# Fitting a minibinder to a universal stress family protein

The surface covered by this binder combined two helical stretches of the target, an exposed strand residue and several loops, with hydrophobic side chains set among acidic ones. The target was a universal stress family protein from Rhodobacterales, and the binder was an 81-residue helical minibinder.

Target sequence: MYKNILVPVAVDHGPHLGEVLGVARAVRAEGGTITVLTVAEAIPPYVSQYLPEGQDAKARDMIREELEGEFQDSPDVEVRVVTGHAGMTIVDFAKTHGVDCIVMHSHRPGLQDYFLGSTAARVVRHAPCSVHVVR

Starting binder sequence: SSIMEFLEKLRKFVKKLGKKYPDSPAFDLARAVYYLLKSYASTGEATLESLVEIFRIAAKLIKELDPDGFDAEEIERIIER

Here is the predicted structure of the unmutated complex.
């Protein structure tokens, strides 16, 4: 049983969220926490330069509001949105926040569903803790 | 509105890209651009022209990240409107 569980999710609120939350709740220790983390990909400066200053922060706020809306009936979950490259950001977050288990989906929809996605592979390889990969 | 129609076309394009190429940097960038433009539109300060021009700039990189050219024609349809 784990005390500090991290659940990385895609920015678009993929349809597999219920599955990963179900697993996270099943392995959570009494009084444990679940953090849903969305990593927003950084926009290259040559694109962002044409937008008002702070627009990237507003985009992150919009993502957070949408994700919090998905969890209105799940008060046991904390939602976080950070900017970065998905795999490395998840690993770094786990290190700095004392995460003892990561529960994540193995792949994105596509013709080749048998392969571990690049984000999940990086997390499994580099995580400082247990990783539960949901298929 | 014409802005909402543009954003819906972009949302659908991003979903298609994610279904075909879920691990592609092109998909990651396109998704990030969609939310950025959606948030800009919500401020009331954006025009359709400004959103399309910003997407046109980002689309150059999206095309480079997807050398198979799967999305080139759909990108052009989104821009040309």
């Amino acid at each position: 049983m784990y005390k500090n569980i991290l659940v990385p999710v895609a920015v678009d609120h993929g349809p597999h969220l219920g599955e990963v939350l179900g697993v996270a709740r099943a392995v959570r220790a009494e009084g444990g926490t679940i953090t849903v983390l969305t990593v927003a990909e950084a926009i290259p400066p040559y694109v962002s330069q044409y937008l008002p200053e702070g627009q990237d922060a507003k985009a992150r706020d919009m993502i957070r509001e949408e994700l919090e809306g998905e969890f209105q009936d799940s008060p046991d979950v904390e939602v976080r949105v950070v900017t970065g490259h998905a795999g490395m950001t998840i690993v770094d977050f786990a290190k700095t926040h004392g995460v003892d288990c990561i529960v994540m989906h193995s792949h994105r929809p596509g013709l080749q569903d048998y392969f571990l996605g690049s984000t999940a592979a990086r997390v499994v390889r580099h995580a400082p803790c247990s990783v539960h990969v949901v298929r | 509105s014409s802005i909402m129609e543009f954003l819906e076309k972009l949302r659908k394009f991003v979903k298609k890209l994610g279904k075909k190429y879920p691990d592609s940097p092109a998909f990651d960038l396109a998704r990030a651009v969609y939310y950025l433009l959606k948030s800009y539109a919500s401020t009331g300060e954006a025009t359709l022209e400004s959103l399309v021009e910003i997407f046109r700039i980002a689309a150059k990189l999206i095309k480079e990240l997807d050398p198979d050219g799967f999305d080139a024609e759909e990108i052009e349809r989104i821009i040309e409107r």

The binder's second helix lay across target residues V11, E41, I43 and the stretch from L51 to E66. Its third helix met target P44 through L51, while the loop before helix 2 reached target R108 and S118.

Every structure and binding effect described here is a computed prediction, not a measurement. Each trial made one or two replacements in the binder and was compared with the reference, the best design up to that point.

## Helix 3 and the middle of helix 2

Trial 1 combined A58→G with L61→K, and predicted binding was reduced. In helix 3, A58 had rested on target V47 and L61 on target P44. The glycine only grazed V47, while the lysine left P44 and brushed target Y46. Both replacements gave up hydrophobic contact, and glycine also tends to destabilize helices, so either could have been responsible.

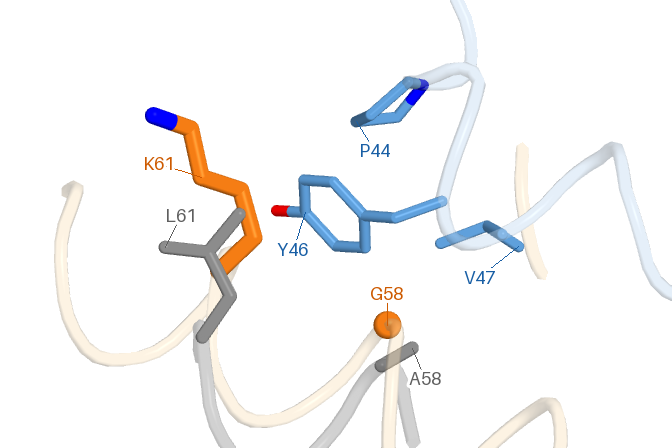
Binder A58→G and L61→K beside target P44, Y46 and V47, with old side chains in gray, new ones in orange and target residues in blue. Each close-up shows one of several predicted models, with close polar atoms joined by dashes; the text goes by what most predictions agree on, which may be fewer bonds.

In trial 2, R31→K and L36→F were predicted to impair binding severely. No reliable bound arrangement emerged, so the new contacts could not be read. Binder R31 had only skimmed the target, whereas L36 had nestled among target I43, L51, Q55 and D56. A rigid aromatic ring may have fitted that space poorly, although neither replacement was tested alone.

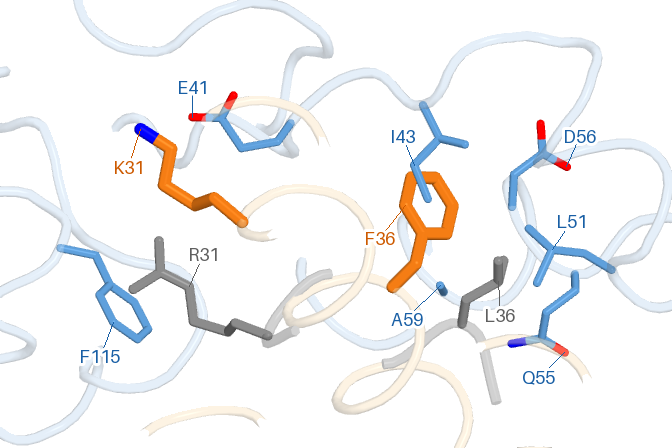
Binder L36→F and R31→K, with target residues including I43, L51, Q55 and D56.

Trial 3 made the single replacement K38→A, and predicted binding improved. The lysine had lain against target M62 and formed a salt bridge with target E66. Alanine kept the M62 contact, while binder Y35 gained packing on M62 and a hydrogen bond to E66. Removing the long side chain plausibly let the tyrosine settle in, an exchange worth more than an exposed salt bridge. A38 was carried into the new reference.

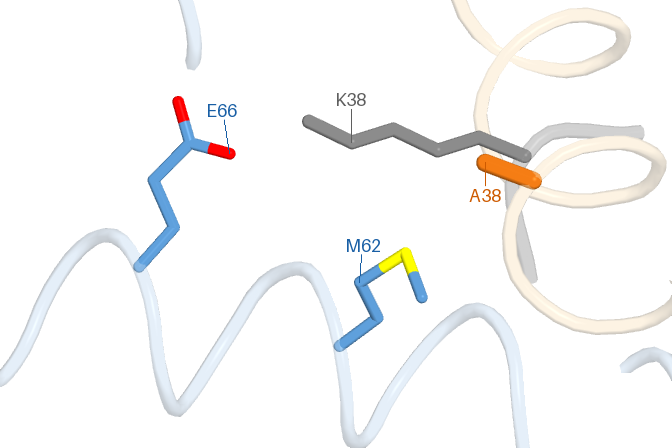
Binder K38→A next to target M62 and E66.

## The binder's loop and the approach to target E41

Trial 4 paired K15→R with D23→K. Predicted binding fell sharply, and the binder could not be placed with confidence. K15, in helix 1, had made only glancing contact with target D12. The loop residue D23 had sat against target G117 and, in the starting design, hydrogen-bonded to the backbone of target S118. Aspartate can accept hydrogen bonds from backbone amides and lysine cannot, which made the loop replacement the likelier cause.

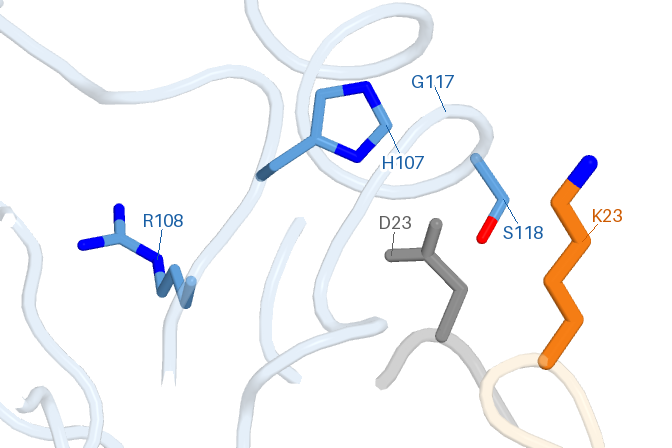
Binder D23→K near target H107, R108, G117 and S118.

For trial 5, K15→R came with D28→R, and the pair was predicted to improve binding. Binder D28 had placed a negative charge close to target E41. Arginine turned that repulsion into a salt bridge and also reached target A86. R15 had no consistent target contact, so the charge reversal probably supplied the gain, and its presence here strengthened the suspicion of D23→K in the previous trial. Both arginines joined the reference.

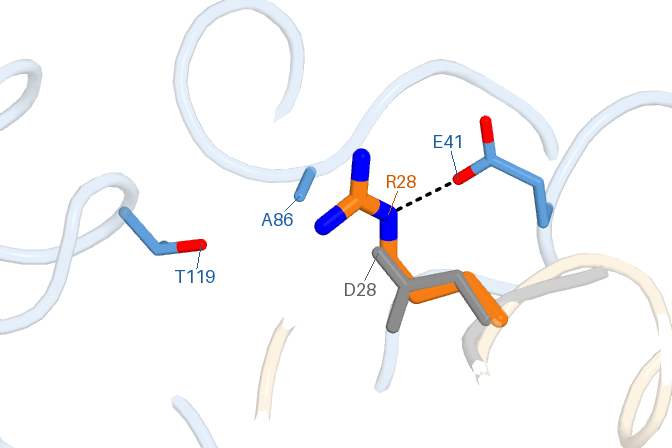
Binder D28→R with target E41, A86 and T119.

## The outer face of helix 3

With S50→I and E53→K in trial 6, predicted binding was essentially unchanged. Neither position held a steady contact with the target before or after, which probably explained why such different side chains were tolerated. Binder L36 lost contact with target A59, and binder A58 with target V47, at no evident cost. The reference stayed as it was.

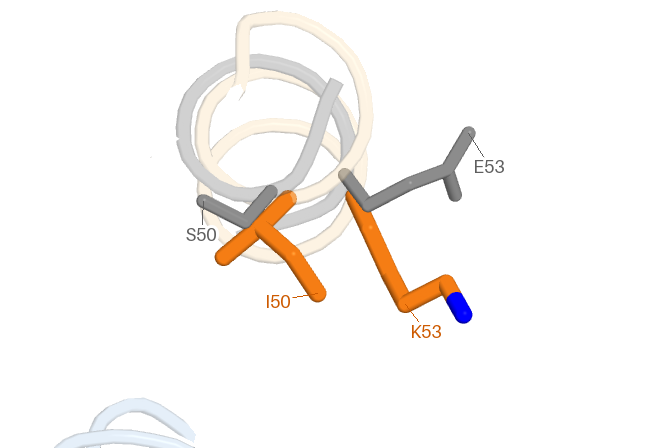
Binder S50→I and E53→K, with no target residue near enough to be drawn.

## Helix 2 along target V11, E41 and I43

Trial 7 introduced A32→K and I54→V, which greatly reduced predicted binding. Binder A32 had fitted against target E41 and I43. The lysine formed a hydrogen bond to the E41 backbone and a salt bridge with target D56, but no longer packed on I43. In helix 3, valine still touched target Y50 and L51, as isoleucine had. Farther away, binder D23 lost a hydrogen bond to target S118.

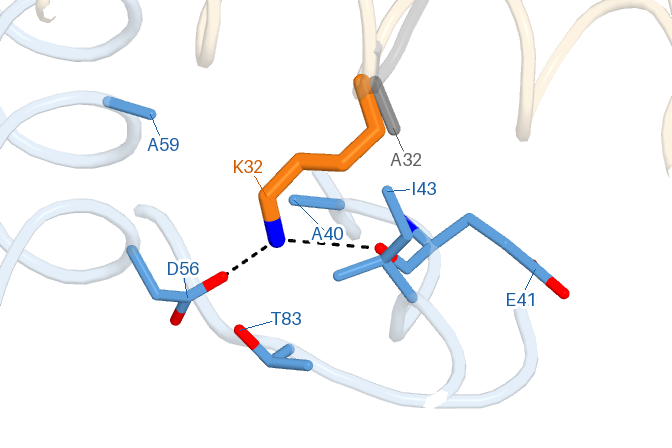
Binder A32→K among target A40, E41, I43 and D56.

Trial 8 tested A32→K alone, and it was predicted to impair binding. The lysine made the same polar bonds and packed on target A40, E41 and I43. However, D23 again lost its bond to S118, and binder S39 came away from target A59 and M62. Accommodating the longer side chain may have shifted the binder, offsetting the local gains.

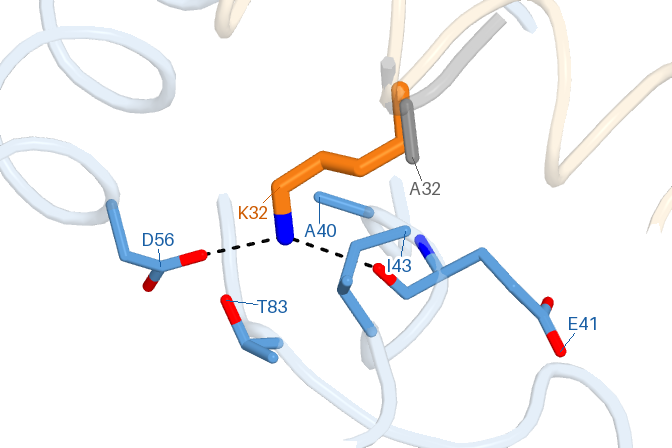
Binder A32→K with target A40, E41, I43, D56 and T83.

When trial 9 joined A32→K to E53→K, predicted binding dropped steeply. The calculation gave no dependable complex. Binder position 53 had been clear of the target and had tolerated lysine in trial 6, so the earlier contacts did not explain the size of this loss.

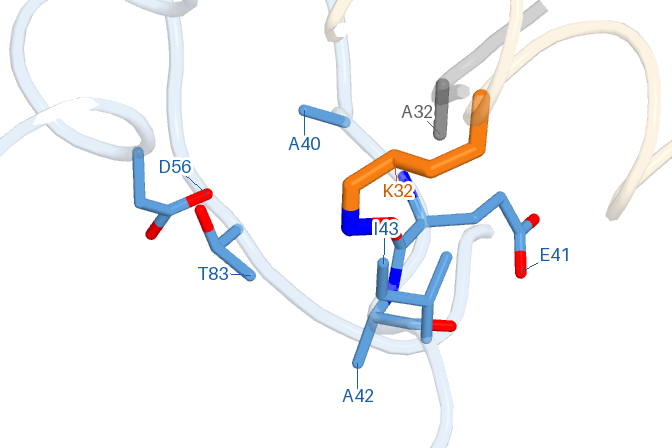
Binder A32→K beside target A40 through I43 and D56.

In trial 10, R31→Q and S42→E improved predicted binding. The arginine had hovered near target A10, V11, D12 and V39, whereas the shorter glutamine packed on V11 and hydrogen-bonded to its backbone. At binder position 42, glutamate turned serine's marginal touch on target M62 into packing. Helix 1 also engaged, with salt bridges from binder R11 to target E66 and from binder R15 to target D12. The credit could not be divided between the replacements, and both were carried forward.

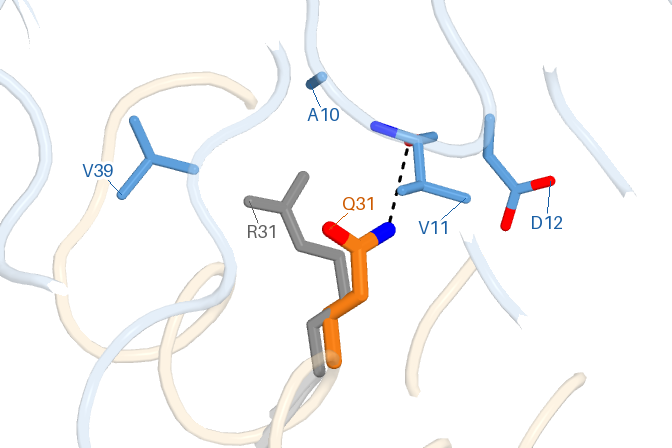
Binder R31→Q near target A10, V11, D12 and V39.

Trial 11 applied A32→K and L61→E to this reference, and predicted binding was reduced. The lysine again bonded to the target's E41 backbone and D56, but binder L29 lost contact with target I43, and binder L36 with D56. In helix 3, the glutamate lay against target Y46 and gave up leucine's contact with target P44. Either disturbance could have contributed.

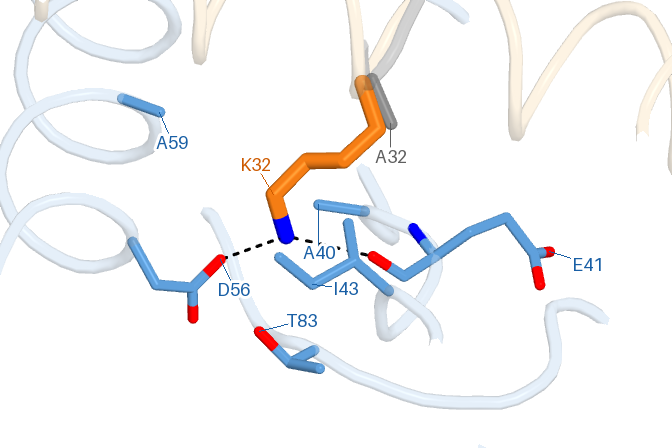
Binder A32→K with target E41, I43, D56 and A59.

## Helix 3 beside target P44 and V47

The replacements in trial 12 were A58→G and L61→E, and they were predicted to weaken binding. Glycine again kept only a faint contact with target V47. The glutamate packed on target Y46 and hydrogen-bonded to it, but P44 was left behind. Together with trials 1 and 11, this suggested that a charged side chain was a poor substitute for L61, though that position was never changed alone.

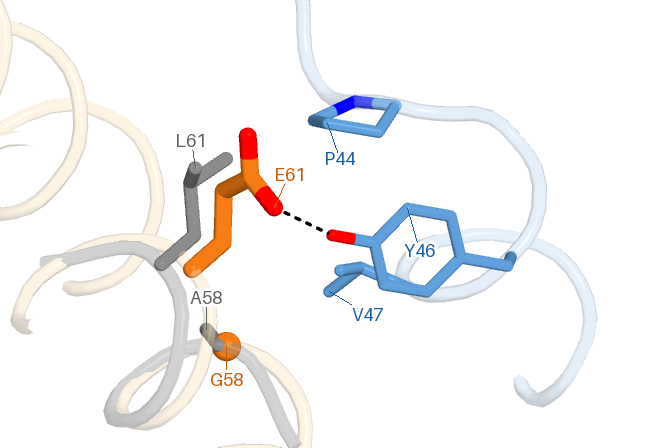
Binder A58→G and L61→E facing target P44, Y46 and V47.

## Around target E41

Trial 13, P25→R, left predicted binding about where it was. The proline at the start of helix 2 had no stable target contact, and arginine merely brushed target E41 and H85. With binder R28 already paired with E41, another positive charge at the rim apparently had little to add. It was not retained.

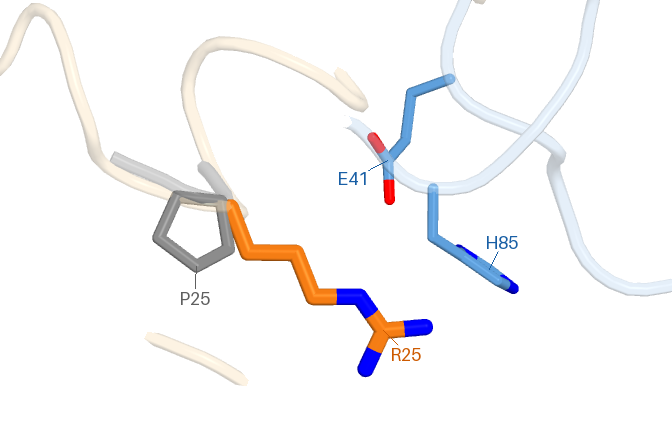
Binder P25→R near target E41 and H85.

Trial 14 returned to A32→K alone, now on the reference containing Q31 and E42, and predicted binding was effectively unchanged. Alanine had touched target E41. Lysine added packing on target A40, the backbone hydrogen bond to E41 and the salt bridge with D56, while binder L36 lost its D56 contact. The cost of lysine thus seemed to depend on the surrounding sequence, but its extra bonds never produced a net gain. Alanine stayed.

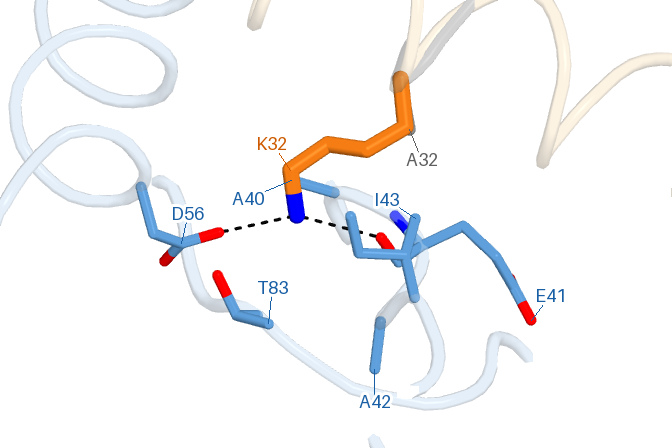
Binder A32→K alongside target A40, E41, A42, I43 and D56.

## Helix 3 against target Y46 and Y50

In trial 15, I54→V made no appreciable difference to predicted binding. Isoleucine had packed on target Y50 and L51, and the smaller valine kept only L51. Binder I57 also lost contact with Y50. Trimming this hydrophobic side chain seemed tolerable by itself, although it had accompanied a large loss when paired with A32→K on an earlier reference. I54 remained.

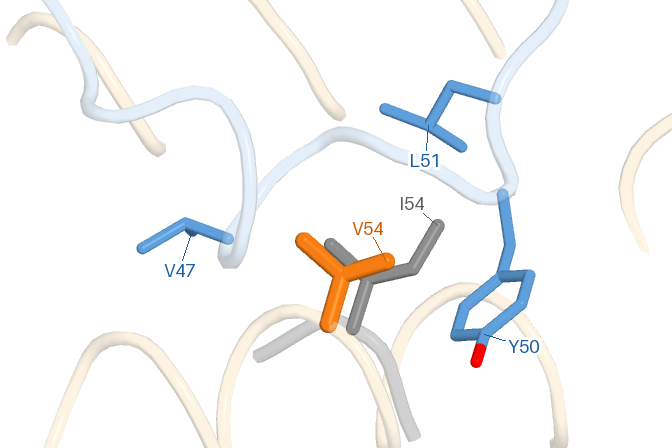
Binder I54→V with target V47, Y50 and L51.

Predicted binding likewise held steady with I57→A in trial 16. Isoleucine had lain across target Y46, V47 and Y50, whereas alanine scarcely reached the first two. The contacts alone would have suggested a loss, so this patch may have contributed less than it appeared to. The reference kept I57.

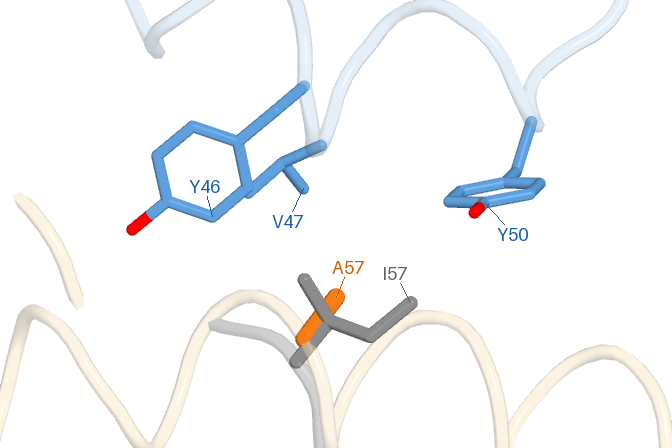
Binder I57→A opposite target Y46, V47 and Y50.

## Helix 2 against target M62

Trial 17 made Y35→P, which was predicted to impair binding greatly. The tyrosine had packed on target V11, M62, I63 and E66, with a hydrogen bond to E66. Proline retained only I63. Binder R11 also lost its salt bridge to E66, and binder D23 its hydrogen bonds to target T119. Proline both removed the ring and put a helix-breaking residue inside helix 2, so lost contacts and backbone strain may have acted together.

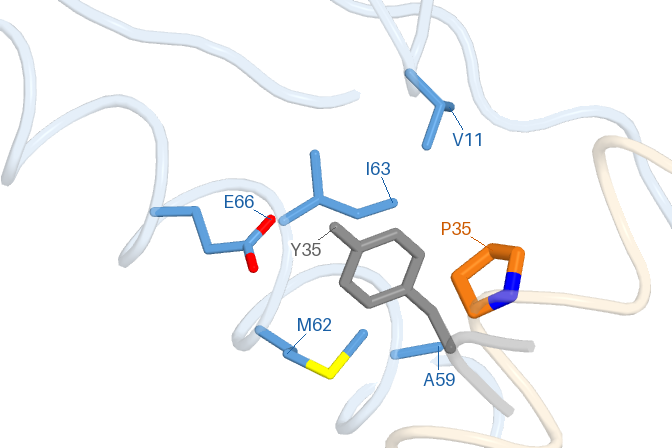
Binder Y35→P among target V11, A59, M62, I63 and E66.

Trial 18 combined L37→F with A38→V, and predicted binding was much reduced. Leucine had only grazed target L51, and phenylalanine made no steady target contact. Valine still touched target M62, as alanine had. Yet the salt bridges from binder R11 to target E66 and binder R15 to target D12 disappeared, along with binder L29's contact with target I43. The added bulk may have disturbed the packing of the binder's own helices, but the two replacements were not separated.

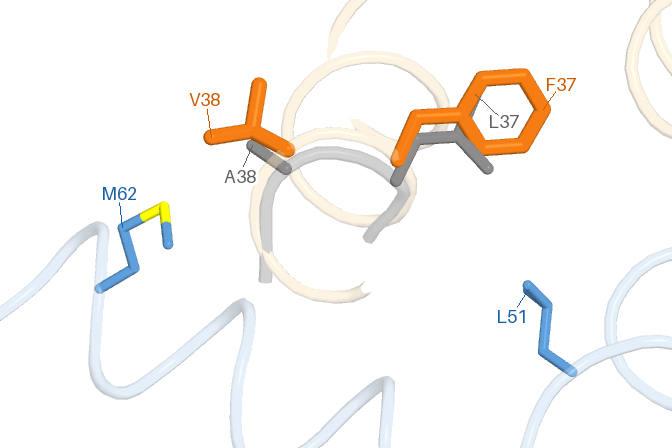
Binder L37→F and A38→V near target L51 and M62.

## The whole interface

The best design overall was the reference established in trial 10, carrying K15→R, D28→R, R31→Q, K38→A and S42→E. Its interface was modelled with confidence, and its predicted binding was far better than that of the starting design.

Final binder sequence: SSIMEFLEKLRKFVRKLGKKYPDSPAFRLAQAVYYLLASYAETGEATLESLVEIFRIAAKLIKELDPDGFDAEEIERIIER

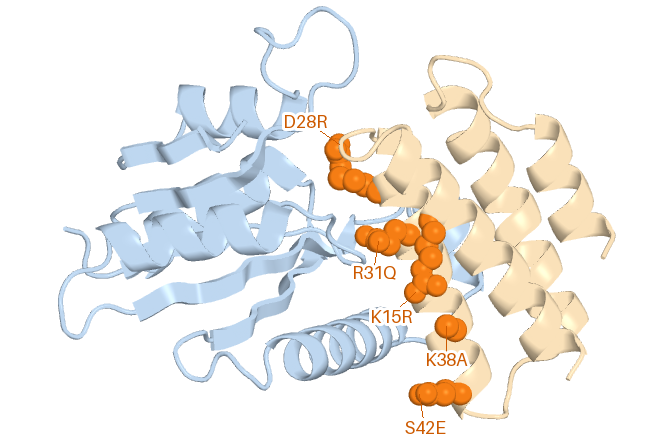
The final complex, with the target in pale blue, the binder in pale orange and side chains that differ from the start as orange spheres.

The predictions favored an interface carried by an intact helix 2. At its center were binder Y35, with its ring on target V11, M62 and I63 and its hydroxyl at E66, and binder L36, an aliphatic side chain between target I43 and L51. Alanine was preferred to lysine at binder position 38, and was never bettered at 32. Binder S39 and Y40 met target Q55, but were not varied.

Around that center, the predictions favored positive charge facing the target's acids, with binder R28 at E41 and the helix 1 arginines at D12 and E66. They also favored the pair Q31 and E42, reaching target V11 and M62, and keeping binder D23 as a hydrogen-bond acceptor for target S118 and T119. In helix 3, they supported retaining A58 and L61 against target V47 and P44, while positions 54 and 57 each tolerated a smaller side chain.

The predictions argued against proline at binder position 35 and lysine at 32. With less certainty, because these replacements came in pairs, they also disfavored lysine at 23, added bulk at 36 through 38, glycine at 58 and charge at 61.